User: A tryptophan sits on a loop at the binding site of this target, a 2Fe-2S ferredoxin-type domain-containing protein from Bacillales. The binder is a nanobody, numbered sequentially rather than by an antibody scheme.

Target: MKRQKGWVVTFRPDGRTTEVMHGTPLLEAARKAGVALTTRCGGKAGCLMCKVKVEDQFAAGLQPPGDTERRKLGSLLVEGVRLACQAAVWSNVTVHIPEDPLKAAVRRRLEAARRGDEDELW

Starting nanobody: QLQLVESGGGLVQAGGSLRLSCTASGSTALMGWFRQGPGKEREFVAVIDGLDGSVYYVDSVKGRFTISRDNAKNTLYLQMNSLKSEDTAVYYCAARTLANWLGVYWGKGTRVTVSS

Backbone model:
Amino acid sequence: MKRQKGWVVTFRPDGRTTEVMHGTPLLEAARKAGVALTTRCGGKAGCLMCKVKVEDQFAAGLQPPGDTERRKLGSLLVEGVRLACQAAVWSNVTVHIPEDPLKAAVRRRLEAARRGDEDELW
Amino acid sequence: QLQLVESGGGLVQAGGSLRLSCTASGSTALMGWFRQGPGKEREFVAVIDGLDGSVYYVDSVKGRFTISRDNAKNTLYLQMNSLKSEDTAVYYCAARTLANWLGVYWGKGTRVTVSS
């Protein structure tokens, strides 16, 4: 007897995965997978903090962007950027999570130190 | 530019069966069925991934409906068994392509009426 398998969502770069029902927002999938995505607007597309990136080959696995998402993202949609609170999962999909700003700042300083570059980073 | 041609709707008694078909004019990445009952909003029924064949059904039709696809014919099917009056709706074929991932292509719909 087969149980209905959910859609597999893969979050990169960490590689965490989860299974969700059809129509589950990516924000909920990220929470279920233990992947940190923050929003100040409670998922109402008001804050733009929940950006993720999907490669073209997986783009059809997400609900098409609605009018609100199109207006707020503009040309970023062409680059594969979506709002996780608005993008519902419609098939198996892999998305890229933006690096945490604090972690990114630390990484940039470490990279500059490794290169021996004394140019002002701050 | 993708065209979807549906067929197979009709009148059927409760407990009966129907098979819906939808032929696409080209390649699709994702195909599925939606339905809209009298006075209701359009709702998801079932979807099949065009690459790996994975399927997903809304809970109300699990075990009664089977979605399938013939890739050689670019044709989507919905086998509907054990039909109930609440299955009465216009059934719409839907498709997504990789070339145009911003939208959904819709068929014109085929009416299914389940009488008691």

Advisor: That residue is the target's Trp90. All the structures and binding effects here are computed, and none is measured.

User: The binder's Gly103 only grazes the target's Pro64 and Arg70. Which way does predicted affinity move with G103I?

Advisor: Sharply downward, so the starting design remains the current lead. No reliable binding arrangement emerges. The loop may need glycine's flexibility, or lack room for a branched side chain.

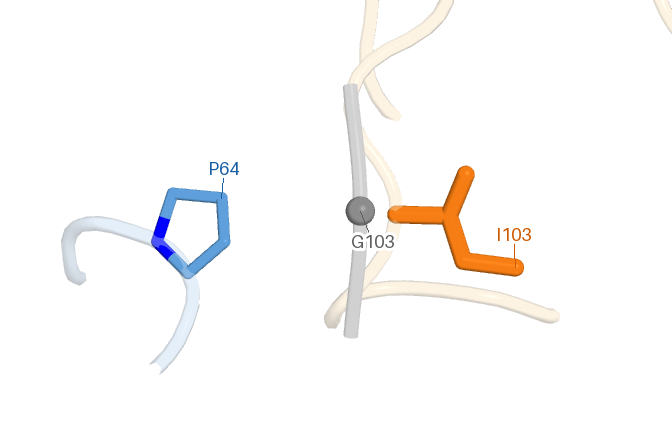
G103I is overlaid on the earlier pose near target Pro64, with the old side chain gray, the new one orange and the target blue. Only one of the repeated predictions is pictured each time, with dashes for its possible hydrogen bonds; a bond that most other predictions lack is treated as absent in the text.

User: The binder's Asp49 hydrogen-bonds to target Ser91. Does D49N hurt or help?

Advisor: It hurts predicted binding badly, leaving the nanobody's placement uncertain. Asparagine is similar in size but neutral, so the bond may depend on a charged acceptor.

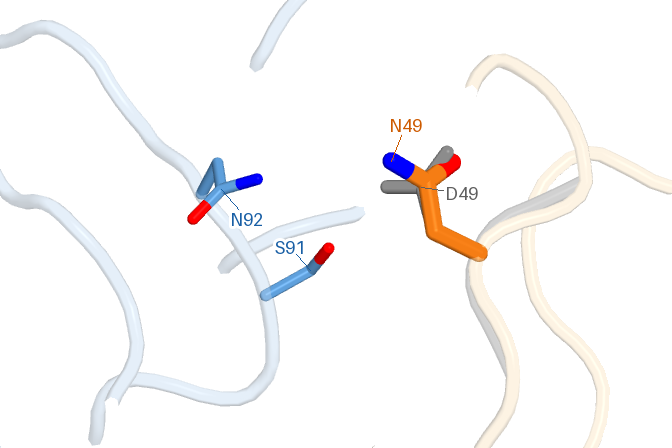
D49N is overlaid near target Ser91 and Asn92.

User: The binder's Trp101 rests against target Ala59, Leu77 and Val78. Would W101P strengthen the grip?

Advisor: Yes, predicted binding improves, and this becomes the current lead. Pro101 meets target Asp56 instead. The binder's Arg96 gains contact with target Trp90 as its Val104 loses it, and its Leu102 reaches target Leu77. Proline restricts the backbone and may settle the loop in a shape that seats its neighbours better.

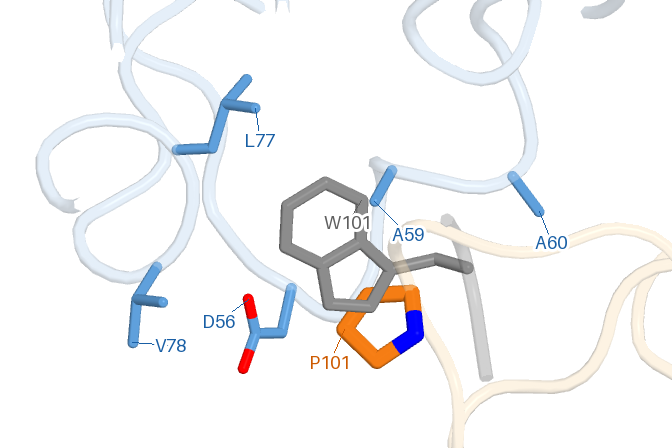
W101P is shown with target Asp56, Ala59, Leu77 and Val78.

User: The binder's Tyr56 lies against target Gln4, Gly6, Trp7, Met21 and His22. With W101P carried forward, where does Y56V take affinity?

Advisor: Far lower in the prediction, with no convincing complex. Valine is probably too short to span the patch that the tyrosine ring covers.

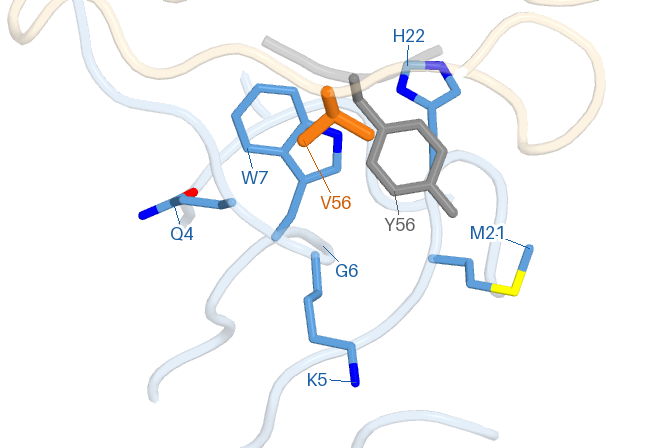
Y56V is shown with target Gln4, Trp7, Met21 and His22.

User: Does Y56K, a longer side chain facing that same patch, hurt or help?

Advisor: It is predicted to hurt greatly, and the docking becomes unreliable. Lysine has reach, but a flexible, charged chain seems a poor substitute for a flat ring beside target Trp7 and His22.

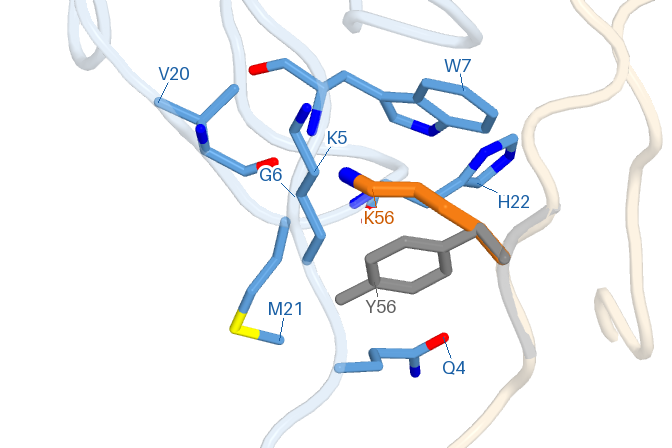
Y56K is overlaid near target Trp7, Val20, Met21 and His22.

User: The binder's Arg96 touches target Ala60, Pro64 and Trp90, and hydrogen-bonds to the backbone of target Leu62. Would R96W tighten binding?

Advisor: No, the modelled grip is much weaker, with no dependable fit. Rigid tryptophan probably cannot deliver a hydrogen-bond donor to the backbone as slender arginine does.

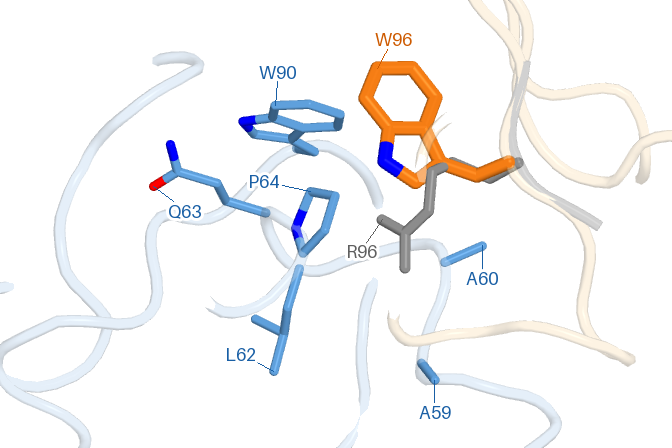
R96W is overlaid near target Ala60, Leu62, Pro64 and Trp90.

User: In the current lead, Asp52 only brushes target Asn92. Which direction does affinity go with D52N?

Advisor: Steeply down, by prediction, and no clear pose remains. So light a contact hardly explains that, though the pair is hydrogen-bonded in the starting design and the negative charge may matter.

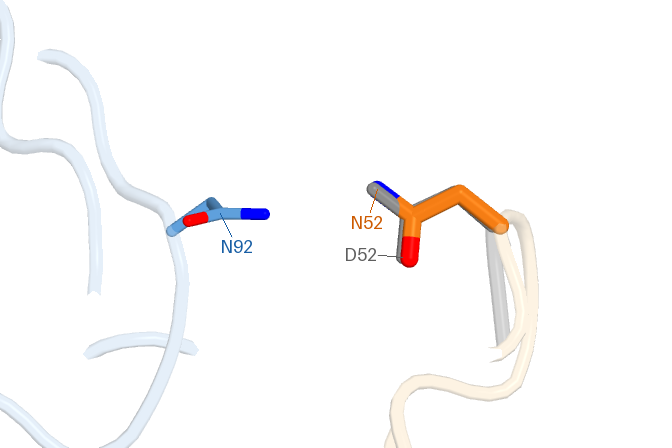
D52N is overlaid beside target Asn92.

User: The binder's Ser54 sits against target Trp7, and its Gly103 skims target Pro64. Say whether S54W+G103L hurts or helps.

Advisor: It hurts computed binding severely, and the complex is unresolved. Both swaps put bulk where a small residue stood, so crowding is plausible, but either could be responsible.

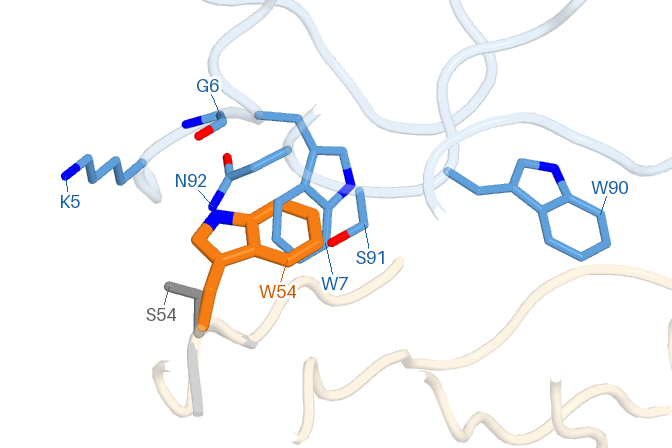
S54W is overlaid near target Trp7, Trp90 and Asn92.

User: Back at the binder's Tyr56, beside target Trp7 and His22, would Y56T give a firmer hold?

Advisor: No, a far weaker one is expected, without a trustworthy pose. Threonine offers a hydroxyl, but close to the backbone, and it presumably leaves the ring's packing surface uncovered.

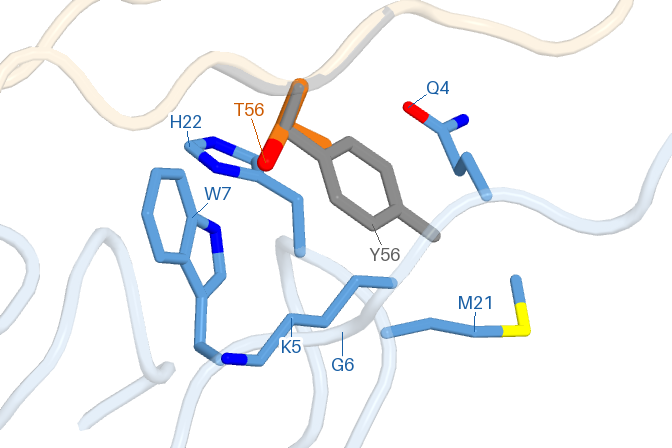
Y56T is overlaid near target Gln4, Trp7 and His22.

User: The binder's Leu30 contacts target Trp90 and Ser91, while its Val47 contacts target Trp7 and His22. How does affinity move with L30I+V47L?

Advisor: Predicted affinity falls a long way, and the binder finds no definite position. Both side chains stay hydrophobic, which suggests that branching or length matters at one position or both.

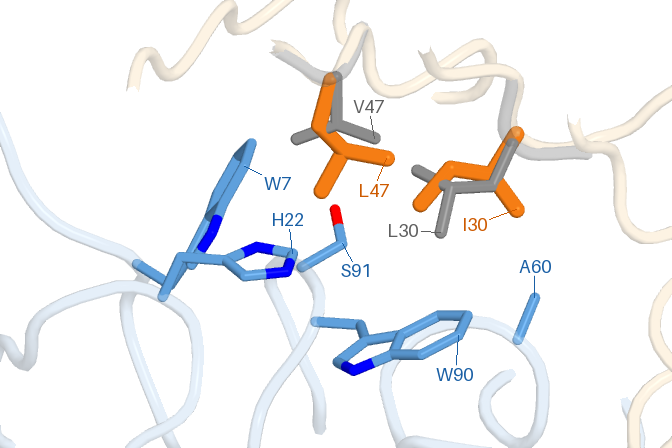
L30I+V47L is overlaid near target Trp7, His22, Trp90 and Ser91.

User: Does L30G alone, at that contact with target Trp90 and Ser91, help or hurt?

Advisor: It hurts heavily in the prediction, with no credible docking. Removing the side chain probably costs hydrophobic packing against the tryptophan and may loosen the binder's loop.

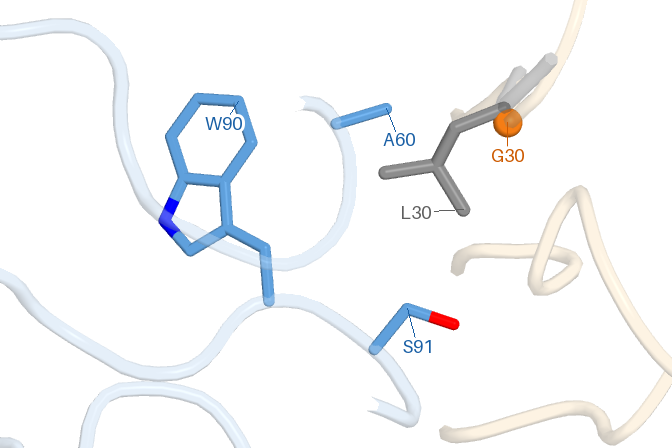
L30G is overlaid near target Ala60, Trp90 and Ser91.

User: Y56H puts another ring where the binder's tyrosine meets the target's Trp7 patch. Would it strengthen binding?

Advisor: No, predicted binding is much weaker and the arrangement uncertain. Histidine is smaller and more polar, so aromatic character alone appears insufficient.

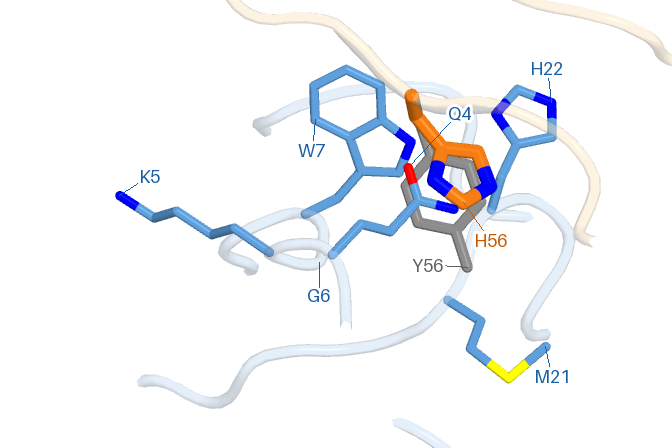
Y56H is overlaid near target Trp7, Met21 and His22.

User: The binder's Ala29 lightly touches target Ala60, and its Tyr56 covers the Trp7 patch. Which way does A29E+Y56V send affinity?

Advisor: Far downward, as computed, with no settled complex. Y56V already does that by itself, so the glutamate's effect cannot be separated out.

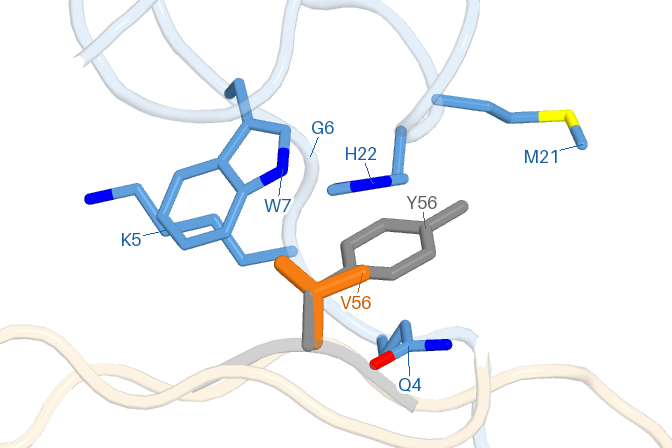
Y56V is overlaid near target Gly6, Trp7 and His22.

User: The binder's Leu30 leans on target Trp90 and Ser91, and its Val104 on target Pro64. Does L30A+V104H hurt or help?

Advisor: It hurts modelled binding greatly, and the nanobody docks differently. Ala30 grazes the target's Leu102, Ala105, Val106 and Trp122, while His104 hydrogen-bonds to target Asp100 and presses against target Leu102. These new contacts probably reflect loss of the original fit. The W101P design remains the current lead.

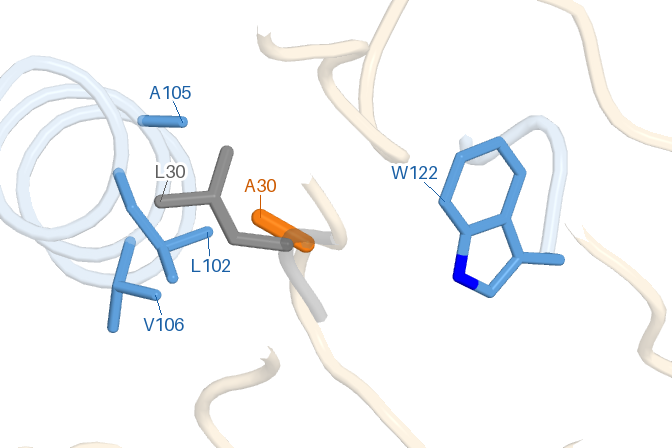
L30A is shown with the old binder laid onto the new pose, near target Leu102, Ala105, Val106 and Trp122.

User: The binder's Gly50 has no lasting target contact. Its Leu102 touches target Pro65 and Leu77 and makes a backbone hydrogen bond to target Arg70. Would G50V+L102I strengthen the grip?

Advisor: Yes, predicted binding is much stronger, and both swaps join W101P in the current lead. Ile102 keeps the leucine's contacts, Val50 still has no steady partner, and the binder's Arg96 gains a hydrogen bond to the backbone of target Ala59. The beta-branched residues may stiffen their loops, but neither swap can be credited alone.

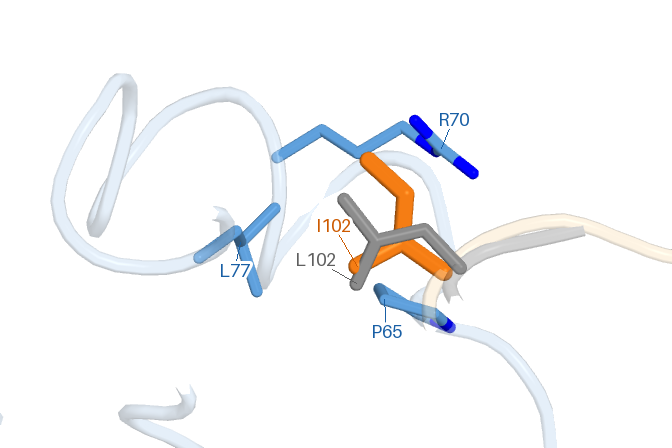
L102I is shown with target Pro65, Arg70 and Leu77.

User: In this lead, Asp52 hydrogen-bonds to target Asn92, and Tyr56 still covers the target's Trp7 patch. Where does affinity go with D52L+Y56T?

Advisor: Sharply down in the prediction, with no reliable placement. Leucine's side chain cannot make that hydrogen bond, although Y56T could account for the drop by itself.

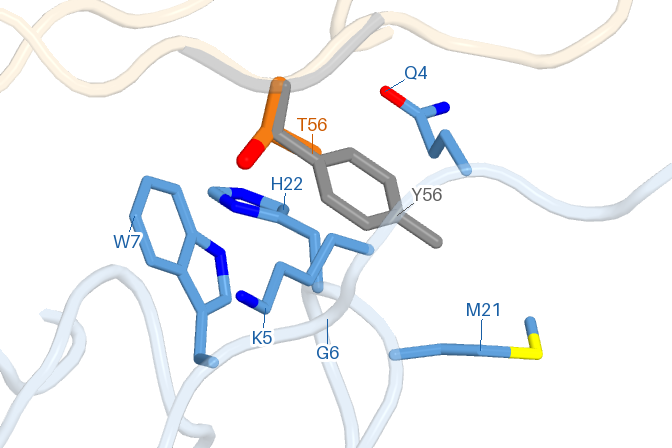
Y56T is overlaid near target Trp7, Met21 and His22.

User: The binder's Leu30 now nestles against target Ala60, Trp90 and Ser91. Say whether L30A hurts or helps.

Advisor: It is expected to hurt badly, and the pose becomes doubtful. A methyl group probably cannot fill the space that leucine occupies, consistent with the glycine result.

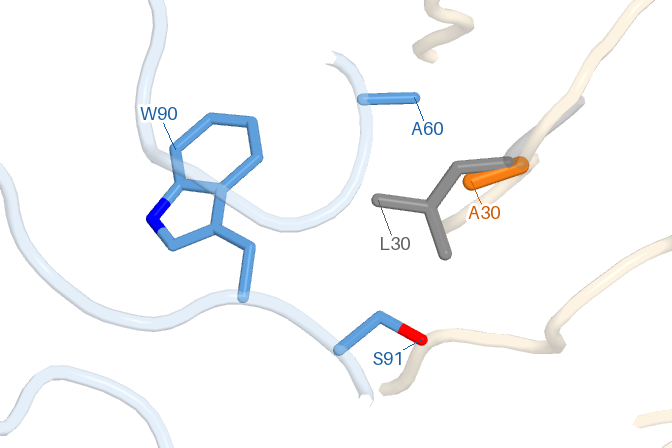
L30A is overlaid near target Ala60, Trp90 and Ser91.

User: The binder's Arg96 bonds to the target backbone at Ala59 and Leu62 and lies along Ala60, Pro64 and Trp90. Would R96K improve the hold?

Advisor: No, the computed hold weakens greatly, with no well-defined complex. Lysine keeps the charge, so what counts is probably arginine's flat guanidinium group, which can donate hydrogen bonds in several directions while packing against rings.

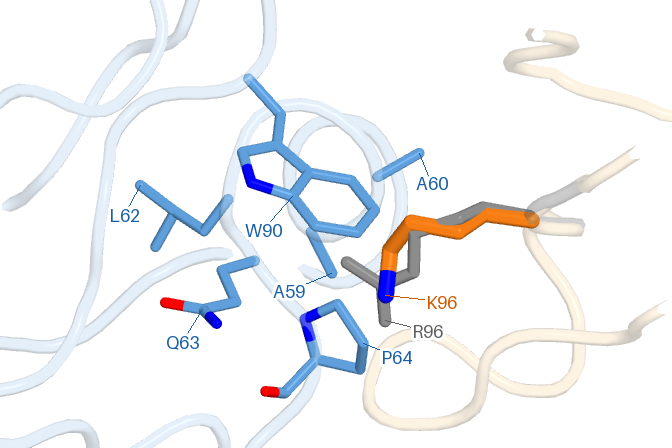
R96K is overlaid near target Ala59, Leu62, Pro64 and Trp90.

User: The binder's Ala29 just reaches target Ala60. Which direction does affinity take with A29I?

Advisor: Strongly downward, by prediction, and no convincing pose appears. The faint contact explains little, though isoleucine might crowd the interface or disturb the binder's neighbouring Leu30.

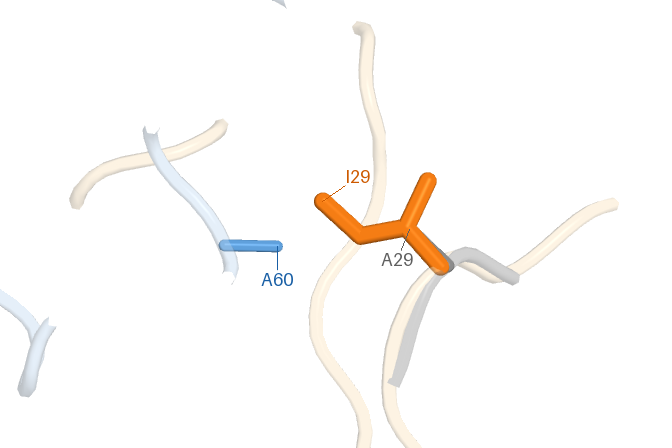
A29I is overlaid beside target Ala60.

User: Which design comes out best overall?

Advisor: The one carrying G50V+W101P+L102I. It is predicted to bind far better than the start, and its interface is modelled with confidence.

Its sequence: QLQLVESGGGLVQAGGSLRLSCTASGSTALMGWFRQGPGKEREFVAVIDVLDGSVYYVDSVKGRFTISRDNAKNTLYLQMNSLKSEDTAVYYCAARTLANPIGVYWGKGTRVTVSS

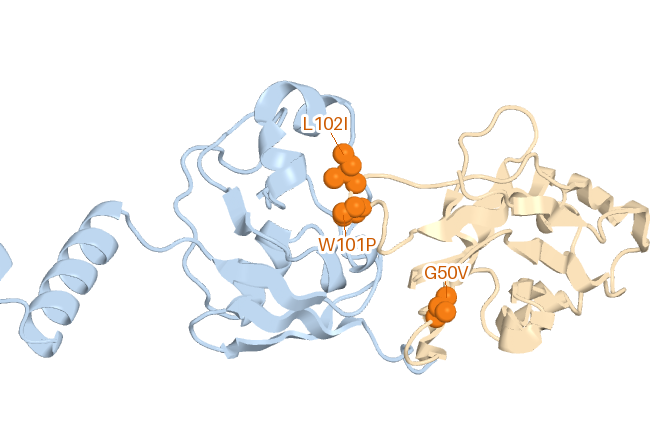
The whole final complex shows the target in pale blue and the binder in pale orange, with side chains that differ from the start as orange spheres.

User: What does this target want from a binder?

Advisor: The predictions favor a close fit around the target's Trp7 and Trp90. At Trp7 and nearby His22, they favor the binder's Tyr56, whose broad ring is not matched by valine, threonine, lysine or histidine, with Phe44, Val47 and Ser54 alongside. At Trp90, they favor a full-sized leucine at binder position 30 and arginine at 96, which also bonds to the target backbone. Beside target Ser91 and Asn92, they prefer aspartate to asparagine at binder positions 49 and 52.

The predicted gains come from proline at binder position 101 and from Val50 together with Ile102, possibly by shaping the loops around contacts already in place. The predictions argue against shrinking the binder's Leu30, replacing Tyr56 or Arg96, neutralizing either aspartate, or adding bulk at Ala29 or Gly103, even though those small residues scarcely touch the target.